Scientist: The target is a bacterial HTH ArsR-type domain-containing protein: MHAAQSRTDEQLRALADPTRRAIVAMVAQGEHPAGRIAESFAMTRPAVSRHLRVLRLAGLIAMREDGTQKLYTADLDTLRALSTWFAGFWDTGLPRLKDLAETEAKST

The starting binder is this nanobody: EVQLVESGGGLVQAGGSLGLSCSASGLTFRVLATGWYRQAPGKQREFVARIFAGGSTDYADTVKGRFTISRDNAKNTVYLQMNSLKPEDTAVYYCSSLTTSANVYWGQGTLVTVSS

Folding the sequences together gives this model.
Amino acid sequence: MHAAQSRTDEQLRALADPTRRAIVAMVAQGEHPAGRIAESFAMTRPAVSRHLRVLRLAGLIAMREDGTQKLYTADLDTLRALSTWFAGFWDTGLPRLKDLAETEAKST
Amino acid sequence: EVQLVESGGGLVQAGGSLGLSCSASGLTFRVLATGWYRQAPGKQREFVARIFAGGSTDYADTVKGRFTISRDNAKNTVYLQMNSLKPEDTAVYYCSSLTTSANVYWGQGTLVTVSS
């Protein structure tokens, strides 16, 4: 569990910044180039690139190259896992949710 | 409180046109993007079109060339012009805005029915 805890710490640190939260929300809606993100936030490209790097190192967003552009999207599986982690603080239904998921798929 | 209100839905014959609008009130954070989504009965909600604060736009492949999204900043209103409508475009259309607070706001939806 050390790797999972260390990754959670990085994710929480990355999301403490309001701008980075909004960037994640934007790229959760679809793939976007850094230029569009910068224009939407009225920020310079270097300023946006620093935020994107922090988010990428935390595993909250992914990047792929498409010809001349780098395209960013949210890592929805990572966001979903973080949501489940938060739910564990007050939701005693986590074992029940796990049982339902295992009913739909083979045990791993 | 932030409110998005869609209007312009209705019944239209295939091949016709319809304009939707989405009026926003109560906004206190910068709007990063406003978009239209649609949901037909028994189907998942799907993306239709989006306009970003910088003015760029995205469209779903199924509506490219037929639908146009635009914005009037003075009225805090986003429009969706729908041309060459098909029965497959029948759905409830929802407006959605993302702000710098990282919150996503949704309207209540407006029904568009395209009859053959």

How does it sit?

Colleague: Numbering each chain sequentially, rather than by antibody convention, binder Leu32, Phe52 and Leu98 cover a helix-and-loop surface including target Met26, Gln29, His32 and Phe41. Binder Arg30 and Arg50 hydrogen-bond to the target backbone, and binder Asp58 forms a salt bridge with target Arg36. All structures and outcomes here are computed, with no experiment behind them.

Scientist: Does L98D, in CDR3, improve binding?

Colleague: No, predicted binding is far worse. Leucine rests against target Ala25, Met26 and Gln29, whereas the mutant has no reliable placement. Burying a charge on this largely nonpolar patch is probably costly.

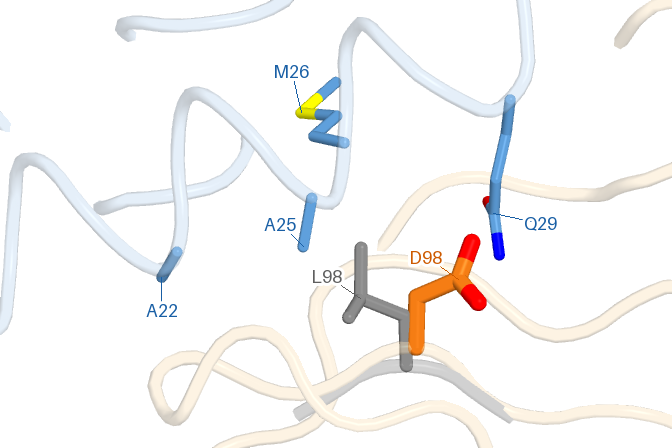
L98D on the parent's pose, with the old side chain gray, the new one orange, and target Ala22, Ala25, Met26 and Gln29 blue. The close-ups each come from a single predicted structure, whose polar contacts are dashed; the text follows the consensus of the predictions, so the two can differ.

Scientist: How does G54A, in CDR2, rank against the parent sequence?

Colleague: Below it, as predicted. Glycine grazes target Glu39 and Ser40. Alanine meets target Arg36, but binder Phe52 and Ser56 lose their hold on that arginine, despite new packing elsewhere. The added methyl may shift the loop.

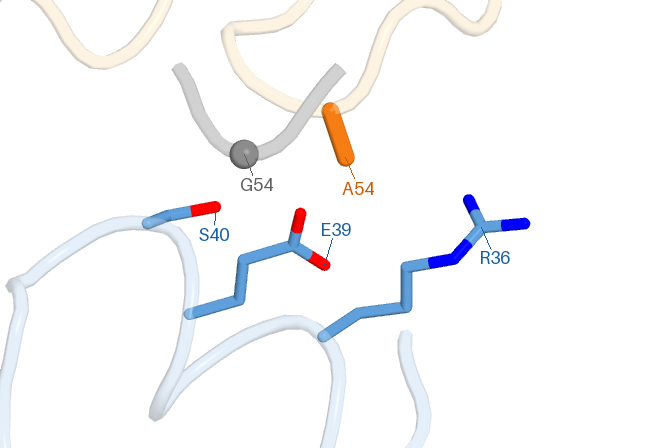
G54A beside target Arg36, Glu39 and Ser40.

Scientist: Is G54P a tighter or looser binder?

Colleague: Far looser, by prediction. Glycine's light contact gives way to an uncertain binding mode. Proline restricts the backbone, so this loop may need a shape that glycine adopts most easily.

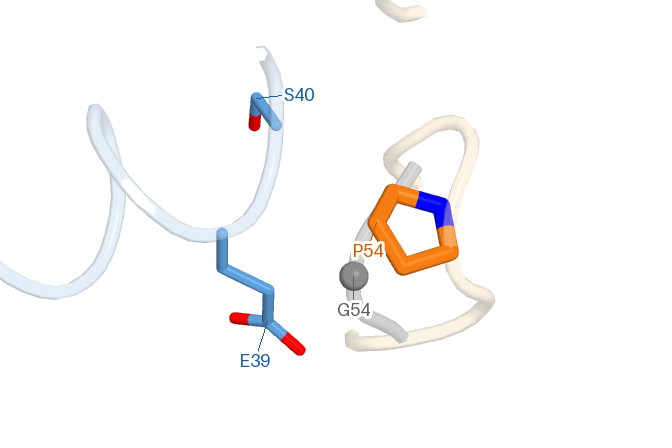
G54P beside target Glu39 and Ser40.

Scientist: Does L98V improve binding?

Colleague: Yes, predicted binding improves, and this becomes the parent sequence. Valine keeps leucine's contacts with target Ala25, Met26 and Gln29, while binder Leu32 gains packing on target Met26 and a backbone hydrogen bond to target Ser40. A shorter hydrophobic side chain may let its neighbors settle closer.

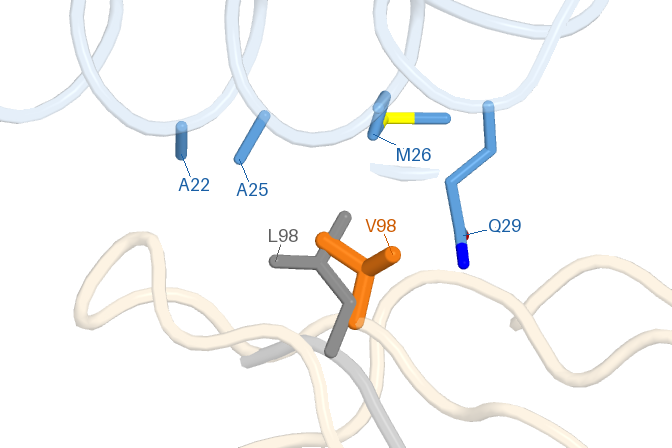
L98V with target Ala22, Ala25, Met26 and Gln29.

Scientist: Where does F52Q/S96Q/T100L rank?

Colleague: Far below the parent sequence in the predictions. Beforehand, binder Phe52 covers target Met26, His32 and Arg36, binder Ser96 hydrogen-bonds to target Gln29, and binder Thr100 is peripheral. No convincing complex emerges afterward. Losing the ring may matter, but the mutations' effects cannot be separated.

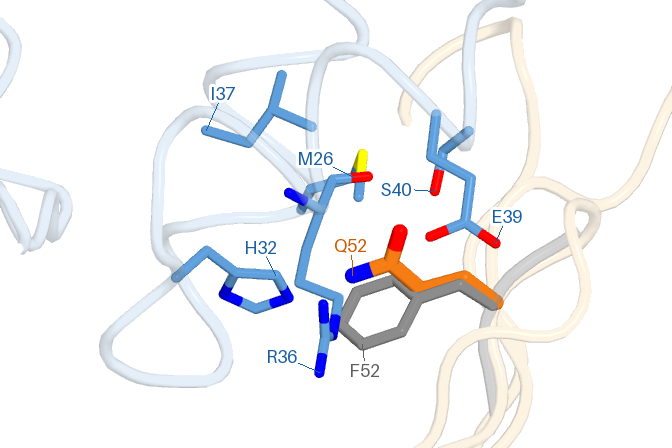
F52Q on the parent's pose, near target Met26, His32 and Arg36.

Scientist: Is A53V/G54K/V98Y tighter or looser?

Colleague: It is predicted to be much looser. Binder Ala53 originally lies against target Ser40, and binder Val98 against the target's Met26 patch; the mutant cannot be placed reliably. Every replacement is larger, so crowding is plausible.

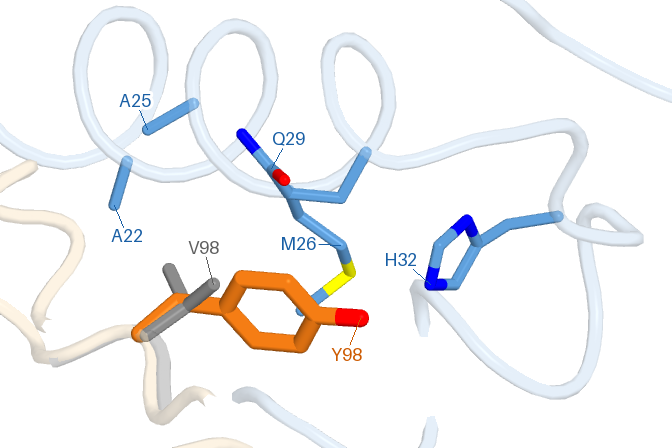
V98Y near target Ala25, Met26, Gln29 and His32.

Scientist: Does R30V/L32M/V98A improve binding?

Colleague: No, computed binding is far worse, with no dependable arrangement. Valine cannot reproduce binder Arg30's hydrogen bond to the target Ser40 backbone, methionine reshapes the side chain facing target Met26 and Phe41, and alanine offers less packing surface. Any of these could contribute.

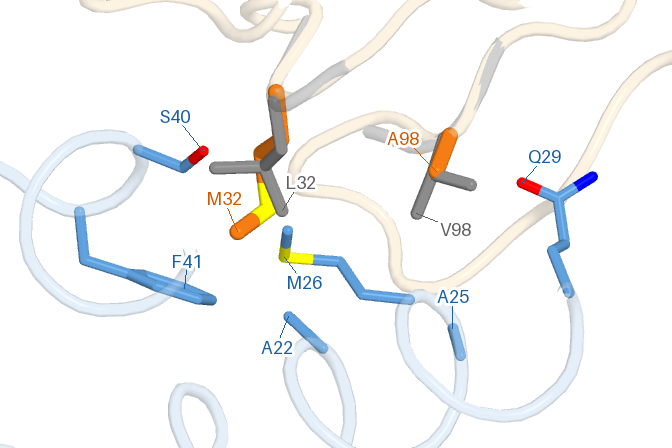
L32M/V98A on the parent's pose, near target Ala25, Met26, Ser40 and Phe41.

Scientist: How does A33M, in CDR1, rank?

Colleague: Level with the parent sequence in predicted binding, so it is not kept. Alanine scarcely reaches target Met26, while methionine contacts target Met26, Gln29 and His32. However, binder Ser96 and Val98 lose contact with that glutamine, perhaps cancelling the gain.

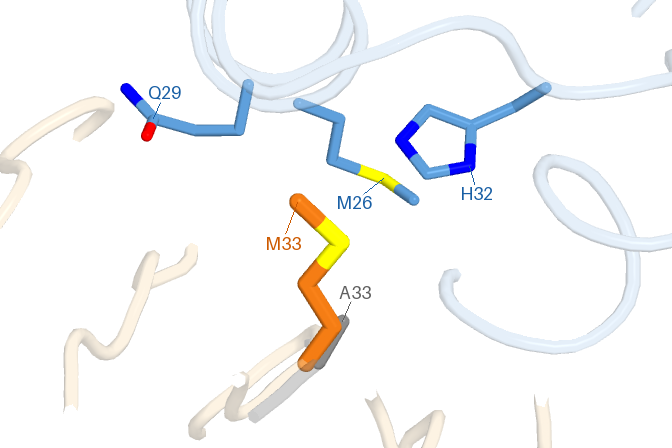
A33M with target Met26, Gln29 and His32.

Scientist: Is S56T, in CDR2, tighter or looser?

Colleague: Far looser, the prediction says. Serine lies against target Arg36 and hydrogen-bonds to target Glu39 through both backbone and side chain. Threonine retains a hydroxyl, yet the mutant finds no clear pose, suggesting little room for branching.

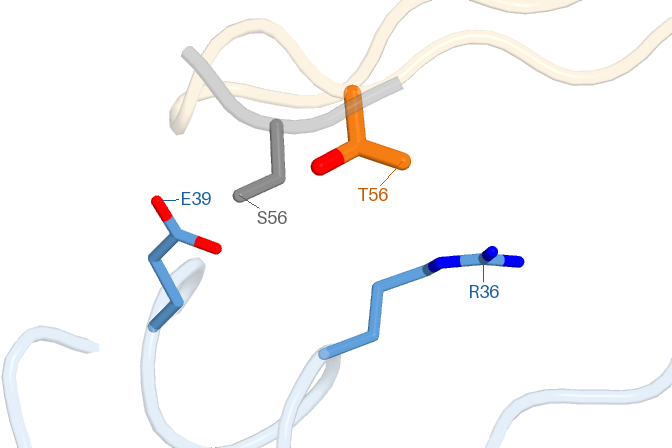
S56T beside target Arg36 and Glu39.

Scientist: Does F52Y improve binding?

Colleague: Yes, it is predicted to, and it joins L98V in the parent sequence. The ring still covers target Met26, His32 and Arg36, while binder Arg50 moves its hydrogen bond from the target Gln29 backbone to target His32. The hydroxyl may suit these polar surroundings without sacrificing aromatic packing.

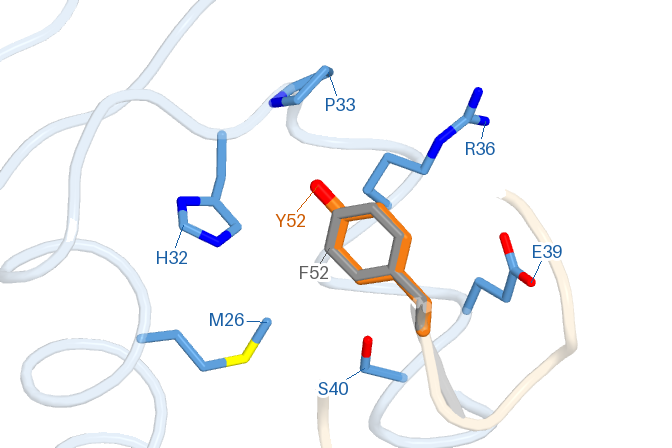
F52Y near target Met26, His32 and Arg36.

Scientist: Where does S101T, in CDR3, rank?

Colleague: Level in the predictions, so the parent sequence stays. Neither serine nor threonine makes lasting contact with the target.

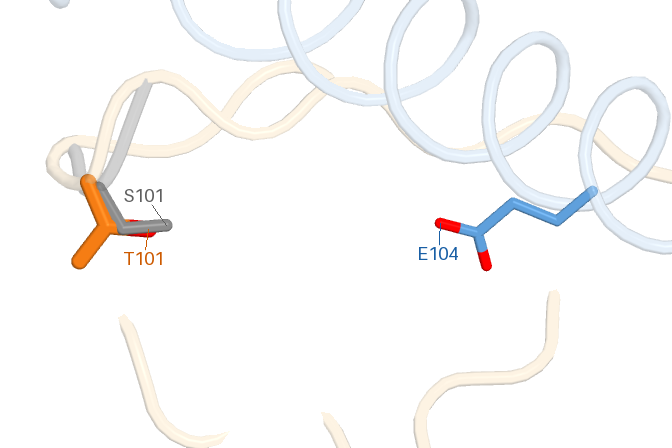
S101T with target Glu104.

Scientist: Is S56D tighter or looser?

Colleague: Looser, as modelled. Aspartate gains a salt bridge with target Arg36, but loses serine's side-chain hydrogen bond to target Glu39 and puts a negative charge beside it. Repulsion plausibly outweighs the new attraction.

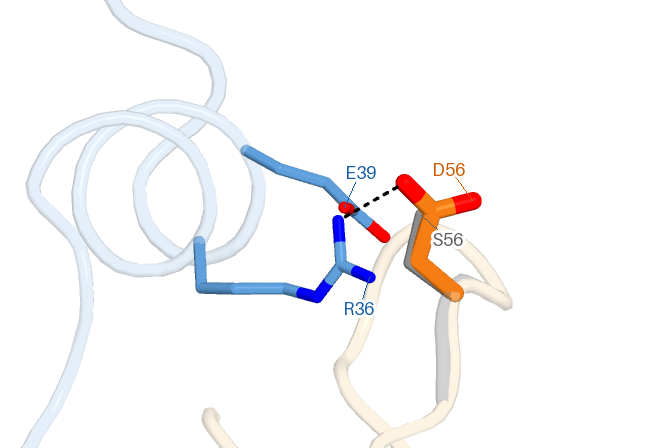
S56D beside target Arg36 and Glu39.

Scientist: Does Y52S/G54E/A102D improve binding?

Colleague: No, expected binding is much worse. The mutant removes the ring covering target Met26, replaces the flexible glycine, and puts a charge where binder Ala102 meets target Arg21. Its placement is too uncertain to show which change matters.

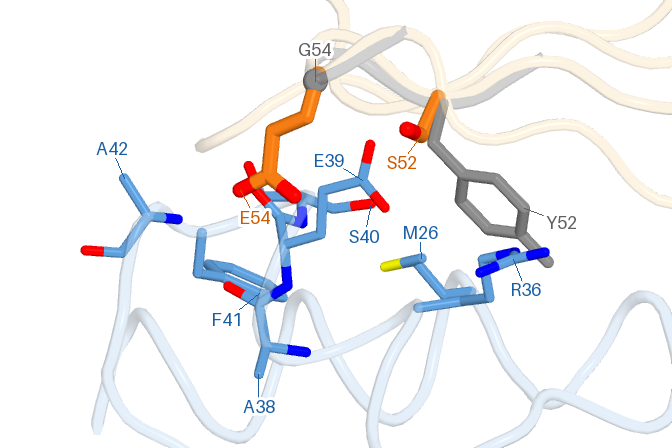
Y52S/G54E on the parent's pose, near target Met26, Arg36, Glu39 and Ser40.

Scientist: How does F29S/A33F/V104A rank?

Colleague: Above the parent sequence by prediction, and all three mutations carry forward. Binder Phe33 reaches across target Met26, Gln29 and His32, where alanine hardly made contact. Binder position 29 has no steady contact either way, and position 104 largely withdraws from target Gln29. Binder Tyr37 and Arg50 gain hydrogen bonds to that glutamine. The ring may fill a gap, but no mutant isolates its effect.

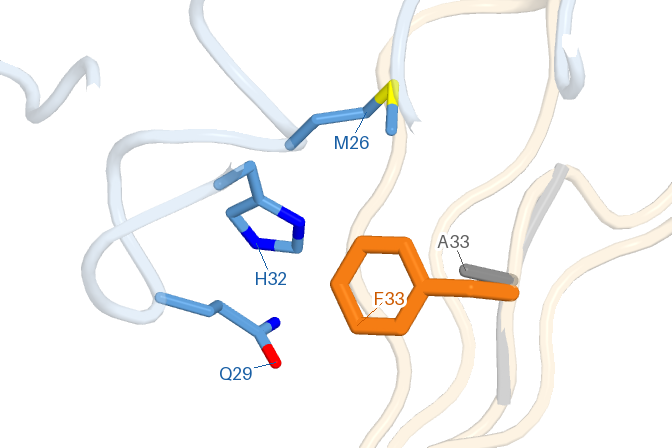
A33F with target Met26, Gln29 and His32.

Scientist: Is F33I/R50G/G55L tighter or looser?

Colleague: Far looser in the prediction. Isoleucine only brushes target Met26 and His32, glycine loses arginine's hydrogen bonds to the backbone of target Gln29 and Glu31, and leucine loses binder Gly55's backbone bond to target Glu39. The combined loss of packing and polar contacts probably explains it.

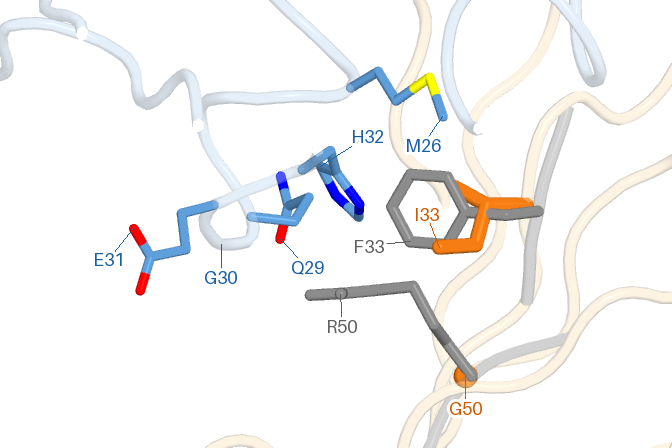
F33I/R50G near target Met26, Gln29, Glu31 and His32.

Scientist: Does S101T improve binding in the current parent sequence?

Colleague: No, it is predicted to be roughly neutral and is not kept. Again, neither side chain engages the target steadily.

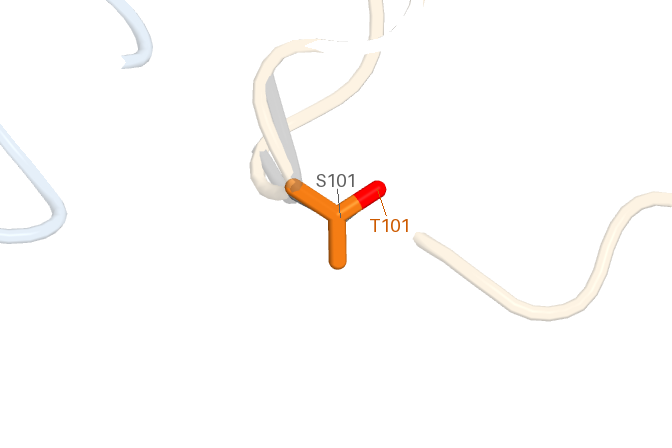
S101T, with no target residue close enough to draw.

Scientist: Which design is best overall?

Colleague: F29S/A33F/F52Y/L98V/V104A, whose interface is confidently modelled and whose predicted binding is far better than the starting design's: EVQLVESGGGLVQAGGSLGLSCSASGLTSRVLFTGWYRQAPGKQREFVARIYAGGSTDYADTVKGRFTISRDNAKNTVYLQMNSLKPEDTAVYYCSSVTTSANAYWGQGTLVTVSS

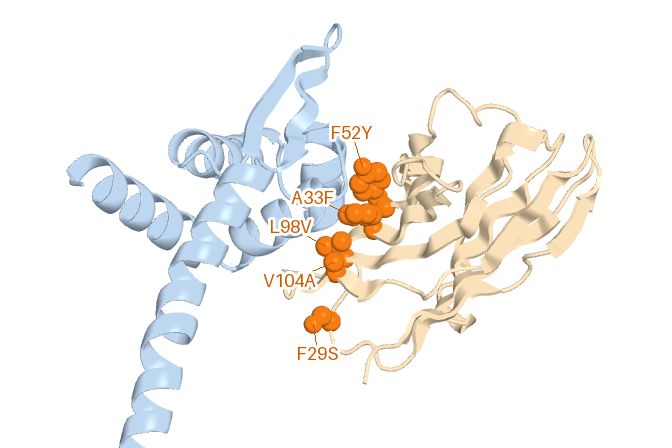
The final complex, with the target pale blue, the binder pale orange, and side chains changed from the start as orange spheres.

Scientist: What does this target want from a binder?

Colleague: The predictions favor hydrophobic cover around target Met26, supplied by binder Leu32, a compact Val98, an aromatic Tyr52 and, alongside its accompanying mutations, Phe33. Polar contacts surround this core: binder Tyr37, Arg50 and Ser96 hydrogen-bond to target Gln29, binder Gly55 and Ser56 to target Glu39, and binder Asp58 pairs with target Arg36.

They also favor keeping the binder's Gly54 and small, unbranched Ser56. They disfavor aspartate at binder positions 56 and 98, and combinations that strip away the ring at 52, or Phe33 and Arg50 together.